Designing an antibody Fv against a putative addiction module antidote protein

The target is the putative addiction module antidote protein from Desulfovibrio sp. An276, possibly one domain of it: MCKVMKQLAVLDMADLLENEEIMAGYLSEIVATGDSDLVLSAICDIVRAKGMAAIASEAGLSREALDAALSPGAPPDLALVLQLLRAFGLKLLVAPA

The starting template is an antibody Fv, with VH and VL each numbered sequentially from its first residue: VH: EVQLQQSGAELVRPGALVKLSCKASGFSFQLGFMHWVKQRPEQGLELIGWIFVGVGYTIYDPKFQDKASITADTSSNTAYLQLSSLTSEDTAVYYCARSLFFHSFYWGQGTTLTVSS VL: DIKMTQSPSSMSASLGESVTITCKASRDVDNLLSWYQQKPWKSPKTLIYYAKKLADGVPSRFSGSGSGQDYSLTISSLESDDTATYYCLQNLELPQTFGSGTKLELK

Every structure and every binding outcome here comes from a prediction model; no assay has measured any of them.

1. On VH, tyrosine comes in place of Phe33, which packs on the target's Leu11, Met13 and Leu16, and leucine in place of Trp50, which only grazes Leu8. On VL, isoleucine comes in place of Leu94, which packs on Leu8. Does a hydroxyl at position 33 suit this greasy patch? The variant is predicted to weaken binding, so the template stays as it is. Tyr33 keeps only Leu11, Leu50 finds no steady partner, and Ile94 holds Leu8. The added polarity at position 33 may be part of the cost.

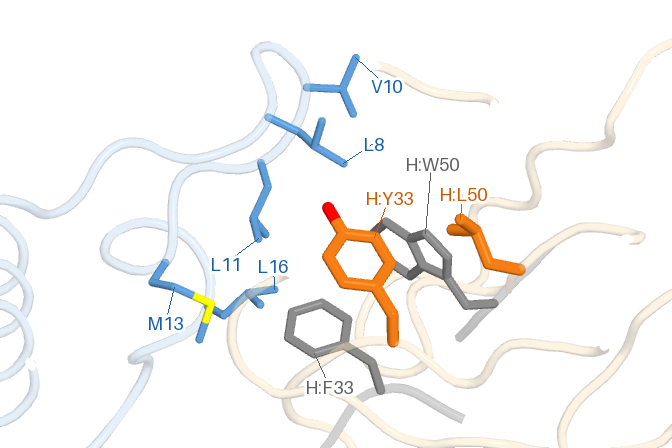
Tyrosine in place of VH Phe33 and leucine in place of VH Trp50, near the target's Leu11, Met13 and Leu16, with the old side chains gray, the new ones orange and the target's residues blue. Here and below, any dashes link polar atoms that lie close in one sampled model; the text follows the consensus of the predictions, so the two can differ.

2. The same template now takes alanine in place of VH Phe33, tyrosine in place of VH His103, which has no steady contact, and asparagine in place of VL Lys53, which packs on Met5 and forms a salt bridge with Asp35. Can a new aromatic at 103 make up for a smaller residue at 33? Apparently not: binding is predicted to weaken, and the template is kept. Tyr103 does pack on Met5 and hydrogen-bond to Gln7, but Ala33 reaches nothing steadily. Asn53 hydrogen-bonds to Asp35, yet being neutral it cannot keep the salt bridge.

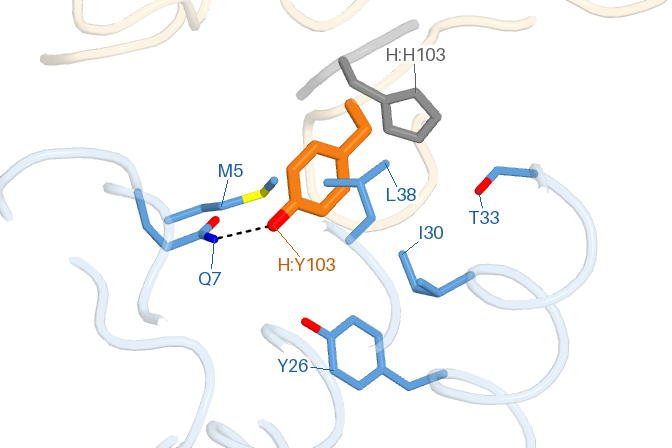
Tyrosine in place of VH His103, shown with the target's Met5, Gln7 and Leu38.

3. Next, valine replaces VH Leu31, which packs on Gly25, Tyr26 and Glu29; glycine replaces VH His103; and tyrosine replaces VL Leu32, which packs on Lys6. What might a smaller residue at 31 and a larger one at 32 do together? This variant is predicted to strengthen binding, and all three replacements pass into the template. Val31 packs on Ile22, Gly25 and Tyr26, while Tyr32 covers Lys6 and Ala9. VH Phe52 also gains Met13 and Ile22. VL Asp30 loses its salt bridge with Lys6, so the broader packing perhaps outweighs that loss.

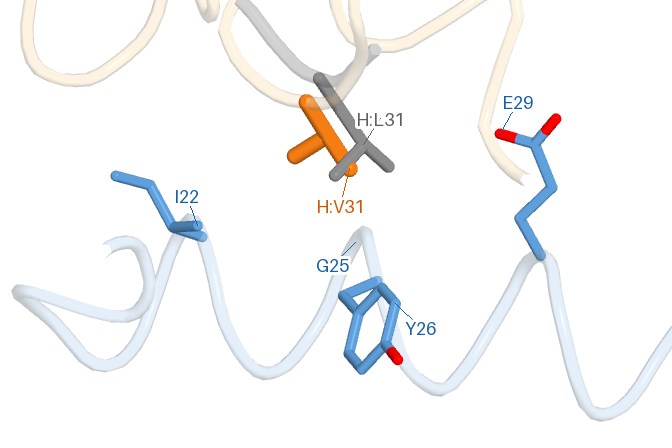
Valine in place of VH Leu31, beside the target's Ile22, Gly25, Tyr26 and Glu29.

4. In this template VH Phe52 packs on Met13, Leu16 and Ile22, VH Leu100 on Tyr26, Glu29 and Ile30, and VL Lys53 pairs with Asp35. The replacements are proline, isoleucine and tryptophan, in that order. How much rests on the aromatic ring at 52? The variant is predicted to weaken binding greatly, and the template does not change. The whole binder shifts on the target. Pro52 has no steady contact, Ile100 keeps Tyr26 and Glu29, and Trp53 packs on Thr33, Asp35 and Leu38 without a charge to offer. Losing the large side chain at 52 probably hurts, though three edits are mixed here.

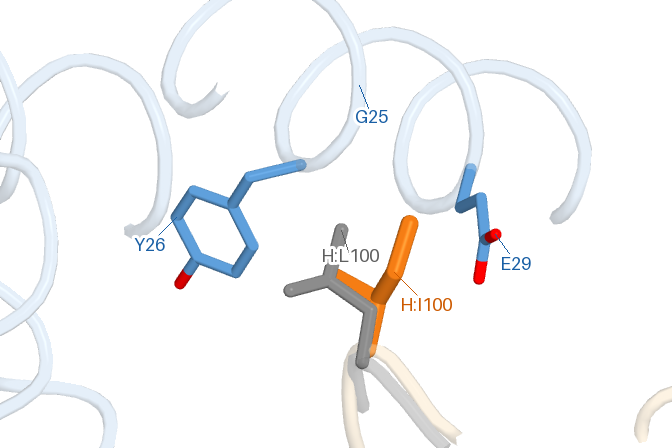
Isoleucine in place of VH Leu100, near the target's Gly25, Tyr26 and Glu29, with the old binder laid onto the new pose.

5. Would a gentler change at 52 be tolerated? Here tyrosine stands in place of VH Phe52, asparagine in place of VH Leu100, and leucine in place of VL Tyr32, which packs on Lys6 and Ala9. Again a large weakening of binding is predicted, the pose shifts, and the template is retained. Tyr52 holds Leu16 and Ile22 but not Met13, Leu32 keeps only Lys6, and Asn100 merely brushes Leu8 and Glu29. A polar asparagine is likely a poor substitute for a greasy side chain facing Tyr26 and Ile30.

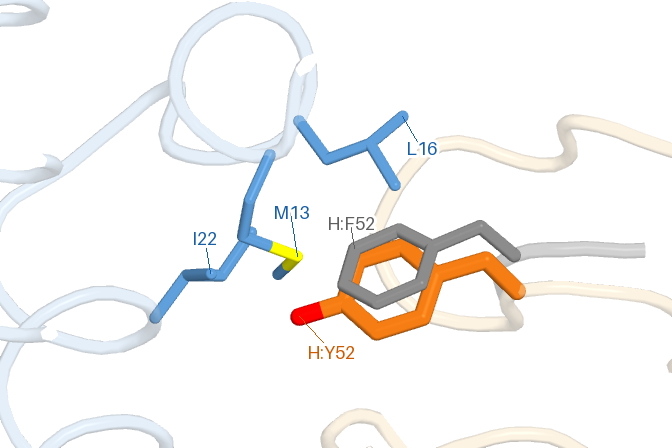
Tyrosine in place of VH Phe52, beside the target's Met13, Leu16 and Ile22.

6. Three VH positions change: asparagine in place of Ser28, which has no steady contact; alanine in place of Gly54, which just reaches Ile22; and isoleucine in place of Leu100. Can small additions at the edge matter? The prediction is that they strengthen binding as a set, and all three join the template. Asn28 packs on Glu29 and its backbone hydrogen-bonds there, Ala54 packs on Ile22, and Ile100 rests on Glu29 and Ile30. VL Lys53 also gains a salt bridge with Asp37. The extra contacts may explain the gain, but no single edit can claim it.

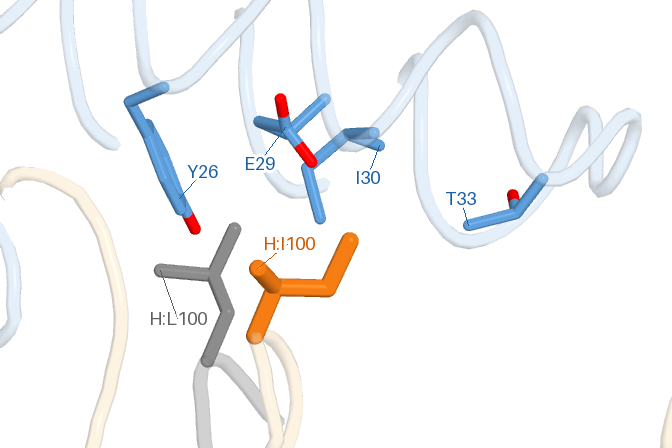
Isoleucine in place of VH Leu100, shown with the target's Tyr26, Glu29 and Ile30.

7. Now methionine replaces VH Phe27, which lightly touches Glu29; tyrosine replaces VH Phe33, again packed on Leu11, Met13 and Leu16; and lysine replaces VL Leu94, packed on Leu8. What happens when a charge meets Leu8? Binding is predicted to weaken, leaving the template unchanged. Met27 has no steady contact, Tyr33 keeps only Leu16, and Lys94 slips to a faint touch on Val10. A charged lysine probably suits this greasy spot less well than leucine.

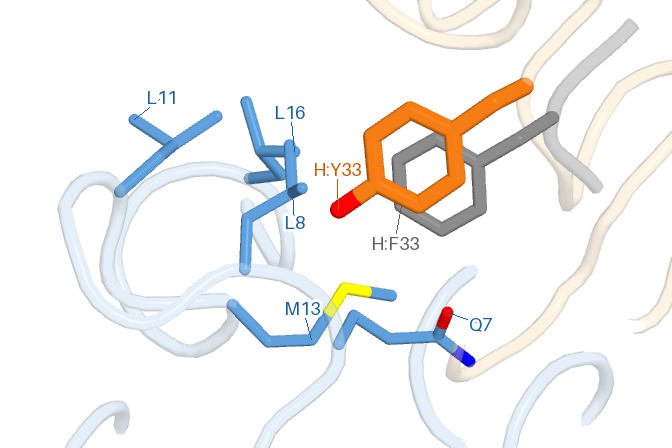
Tyrosine in place of VH Phe33, near the target's Leu11, Met13 and Leu16.

8. Leucine takes the place of VH Ile100, methionine that of VH Phe102, which packs on Leu8, and histidine that of VL Asn91, which only grazes Leu8. Do three moderate swaps add up to anything? Predicted binding is essentially unchanged, and the template keeps its own residues. Leu100 adds Tyr26 to Glu29 and Ile30; Met102 packs on Met5 and Lys6, with a backbone hydrogen bond to Gln7; and the side chain of His91 hydrogen-bonds to Gln7's backbone. VH Phe101 loses Met5, however, so gains and losses may cancel.

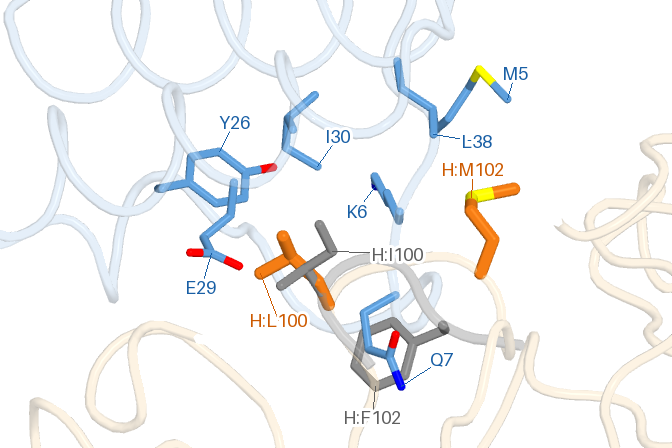
Leucine in place of VH Ile100 and methionine in place of VH Phe102, among the target's Met5, Gln7, Tyr26 and Ile30.

9. What if the ring at VH 33 is given up for a plain greasy chain? Leucine comes in place of Phe33, alongside arginine in place of VL Tyr32, which packs on Met5 and Lys6 and hydrogen-bonds to Lys6's backbone, and isoleucine in place of VL Tyr50, which packs on Met5. The variant is predicted to strengthen binding, and the template takes up all three. Leu33 barely meets Gln7, Arg32 keeps Met5 and the hydrogen bond, and Ile50 keeps Met5. Several contacts disappear overall, so the contacts do not explain the gain.

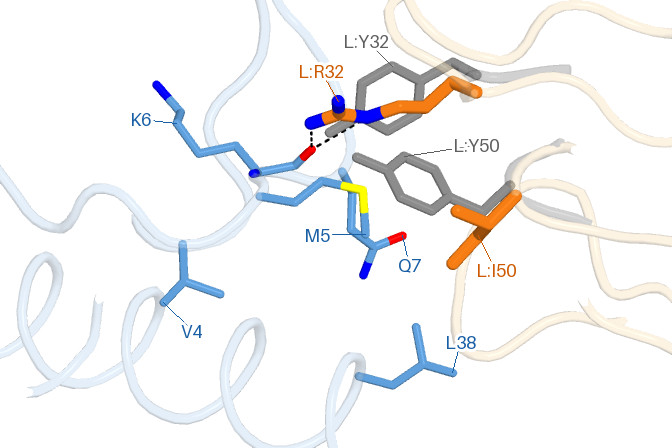
Arginine in place of VL Tyr32 and isoleucine in place of VL Tyr50, beside the target's Met5 and Lys6.

10. Valine replaces VH Phe27, methionine replaces VL Tyr49, which hydrogen-bonds to Asp35, and arginine replaces VL Lys53, which packs on Asp35 and forms salt bridges with Asp35 and Asp37. Is one positive charge at 53 as good as another? A large weakening is predicted for the variant, and the template stands. Yet Arg53 retains every listed contact of Lys53, and Val27 touches Glu29 as lightly as before. Met49 loses its hydrogen bond, as a side chain without a polar group would, but that alone hardly accounts for so large a drop.

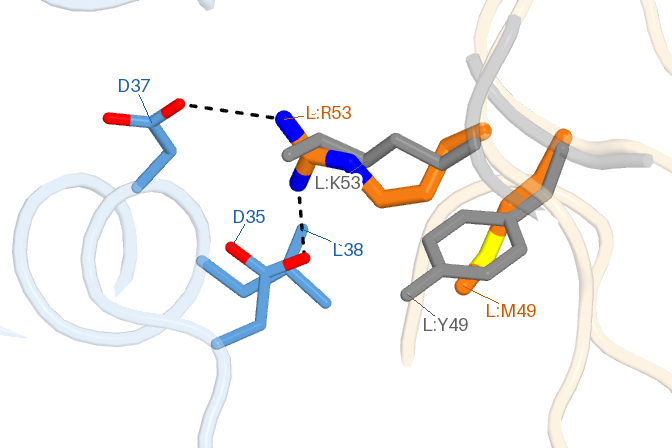
Arginine in place of VL Lys53 and methionine in place of VL Tyr49, facing the target's Asp35 and Asp37.

11. Arginine now stands in place of VH Phe27, tyrosine in place of VH Phe52, and methionine in place of VL Arg32. Does tyrosine at 52 fare differently in this newer template? It does not rescue the variant, which is predicted to weaken binding greatly; the template remains. Tyr52 gains a hydrogen bond to Leu16's backbone but packs on Leu16 alone, losing Met13 and Ile22. Met32 packs on Lys6 without Arg32's hydrogen bond, and Arg27 barely reaches Glu29. A polar hydroxyl may sit poorly among the greasy residues around 52.

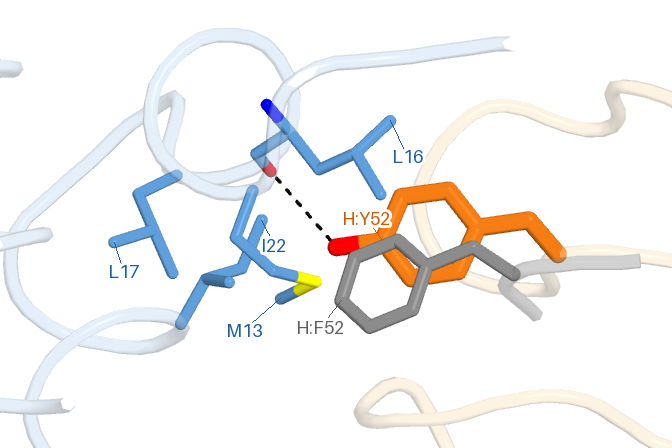
Tyrosine in place of VH Phe52, near the target's Met13, Leu16 and Ile22.

12. All on VH, tyrosine replaces Phe27, glycine replaces Tyr57, which packs on Leu11 and Leu16, and lysine replaces Arg98, which forms a salt bridge with Glu29. Will lysine's matching charge preserve that bridge? Binding is predicted to weaken by a wide margin, and the template is untouched. Lys98 only skims Glu29, Gly57 touches nothing steadily, and Tyr27 behaves much like Phe27. Glycine has no side chain to cover the two leucines, which is one likely cost.

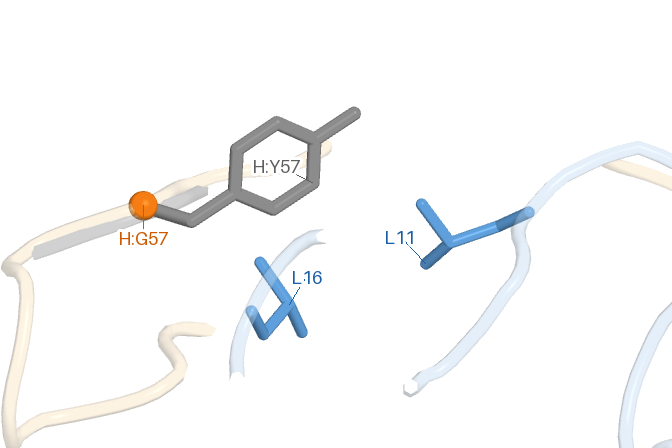
Glycine in place of VH Tyr57, beside the target's Leu11 and Leu16.

13. Threonine comes in place of VH Val55, which packs on Glu18, asparagine in place of VH Arg98, and glycine in place of VL Arg32. What is left when two arginines go at once? Less, by the prediction: binding weakens, and the template is kept. Thr55 holds Glu18, but Asn98 and Gly32 have no steady contact. Neutral asparagine cannot form a salt bridge with Glu29, a plausible part of the loss.

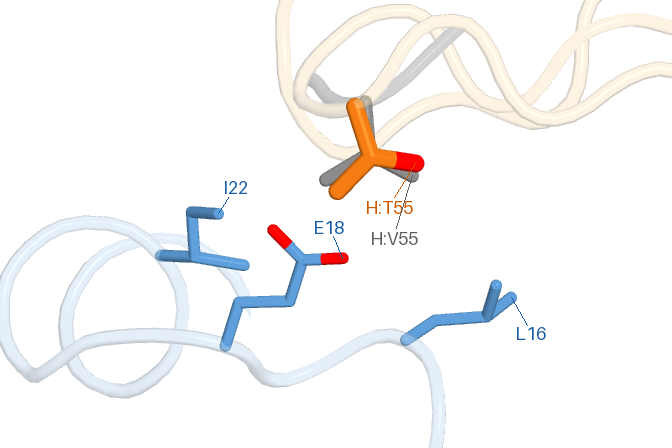
Threonine in place of VH Val55, shown with the target's Leu16, Glu18 and Ile22.

14. VH Phe52 gives way to asparagine, VH Phe101, which packs on Met5, Gln7 and Leu38, to proline, and VL Tyr49 to glutamine. Can the binder hold its place without two of its phenylalanines? The variant is predicted to weaken binding greatly, so the template carries on. The model does not settle on a trustworthy arrangement, and no new contacts can be read from it. Replacing two large aromatics with smaller residues is a likely contributor.

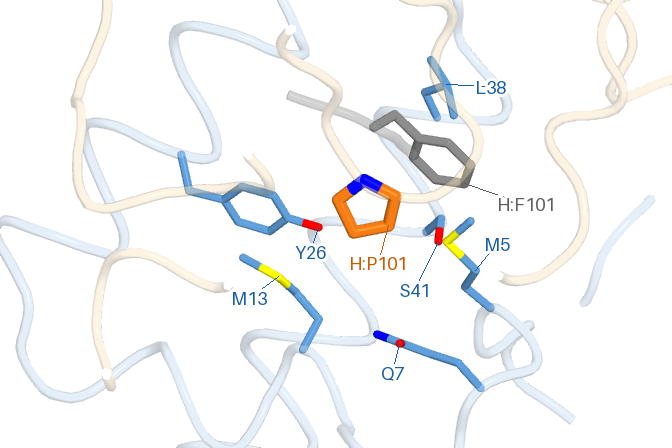
Proline in place of VH Phe101, among the target's Met5, Gln7 and Leu38.

15. In the template, the backbones of VH Ile100 and Phe102 both hydrogen-bond to Gln7; Ile100 packs on Tyr26, Glu29 and Ile30, and Phe102 on Gln7 and Leu8. Valine replaces Ile100, aspartate Phe101 and tyrosine Phe102. How does a negative charge fare in the middle? The variant is predicted to weaken binding, and the template persists. Val100 keeps Glu29 and Ile30, but Asp101 and Tyr102 make only passing contact. Charged aspartate is probably ill suited to the greasy surroundings of 101.

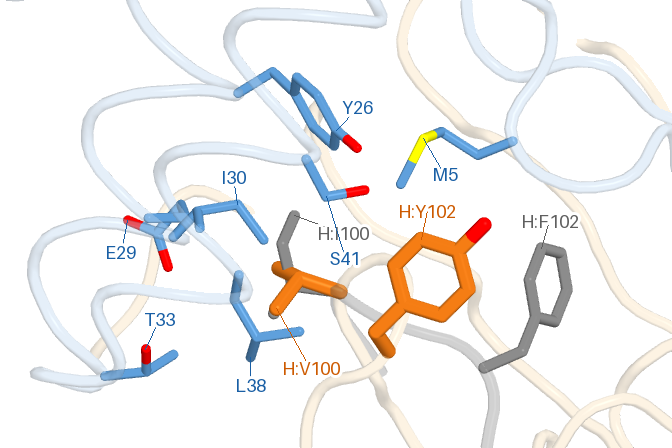
Valine in place of VH Ile100 and tyrosine in place of VH Phe102, near the target's Tyr26, Ile30 and Leu38.

16. Leucine replaces VH Ile100, glycine VH Phe101 and glutamate VL Arg32. Could neighboring Phe102 fill the space left at 101? It does move onto Ile30 and Leu38, but it gives up Gln7 and Leu8, and binding is predicted to weaken; the template holds. Leu100 packs on Glu29 and Ile30, Gly101 scarcely touches Leu8, and Glu32 scarcely touches Lys6. With no side chain, glycine cannot replace the packing of Phe101.

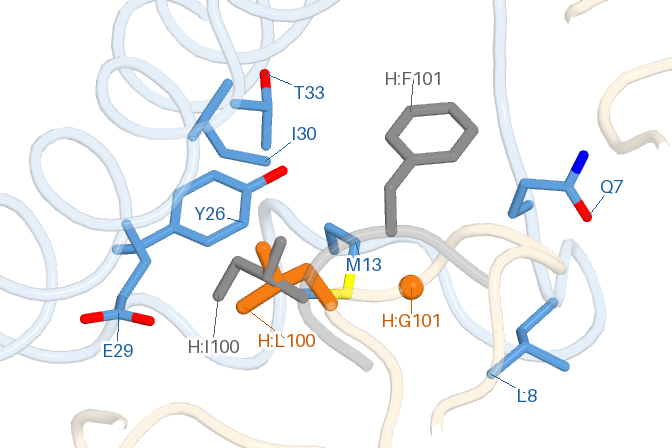
Leucine in place of VH Ile100 and glycine in place of VH Phe101, beside the target's Gln7, Tyr26, Glu29 and Ile30.

17. Glutamine stands in place of VH Ile100, leucine in place of Phe101 and tryptophan in place of Phe102. Is size enough if it is redistributed along the loop? The prediction is a large weakening, and the template is unchanged. Leu101 packs on Met13 and Tyr26, and Trp102 on Leu8 and Leu38, but Gln100 only grazes Glu29 and Thr33. VL Arg32 and Ile50 both lose Met5. Polar glutamine likely serves poorly where isoleucine packs.

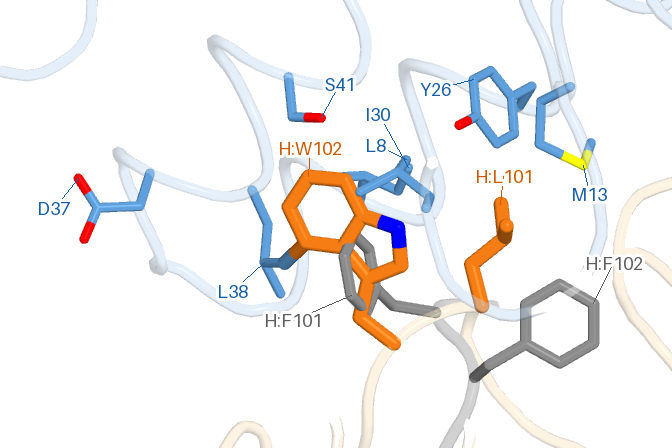
Tryptophan in place of VH Phe102 and leucine in place of VH Phe101, among the target's Leu8, Met13, Tyr26 and Leu38.

The overall best is the template formed in the ninth trial, predicted to bind far more strongly than the start: VH: EVQLQQSGAELVRPGALVKLSCKASGFNFQVGLMHWVKQRPEQGLELIGWIFVAVGYTIYDPKFQDKASITADTSSNTAYLQLSSLTSEDTAVYYCARSIFFGSFYWGQGTTLTVSS VL: DIKMTQSPSSMSASLGESVTITCKASRDVDNRLSWYQQKPWKSPKTLIYIAKKLADGVPSRFSGSGSGQDYSLTISSLESDDTATYYCLQNLELPQTFGSGTKLELK

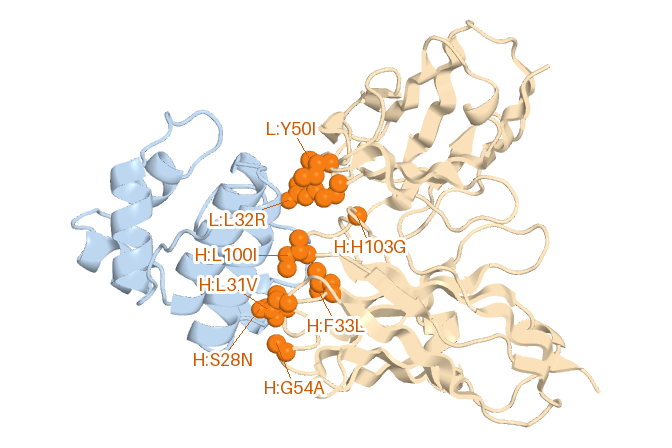
The whole final complex, with the target pale blue, the binder pale orange and the side chains that differ from the start shown as orange spheres.

What does this target want from a binder? The predictions favor a greasy, partly aromatic VH surface framed by well-placed charges. Phe52 should stay: proline, asparagine and tyrosine there all appear in much weaker variants, though never alone. Phe101 also looks worth keeping, since proline, aspartate, glycine and leucine all accompany losses. Position 100 favors a branched or greasy chain such as isoleucine or leucine, and asparagine and glutamine are best avoided. Tyr57 covers Leu11 and Leu16, and Val31 suits the patch around Gly25 and Tyr26.

For charge, the predictions favor Arg98 facing Glu29 and VL Lys53 facing Asp35 and Asp37; lysine at 98 and arginine at 53 both occur in much weaker variants, so matching charge is no guarantee. VL Tyr49 is best kept for its hydrogen bond to Asp35. VL 32 accepts tyrosine or arginine in the improving variants, while VL 50 can be isoleucine and VL 94 should stay greasy. VH 33 is less clear: leucine belongs to the best design despite touching little, whereas tyrosine and alanine accompany losses. Phe27 also merits caution, because all four of its replacements sit in weaker variants, for reasons the contacts do not show.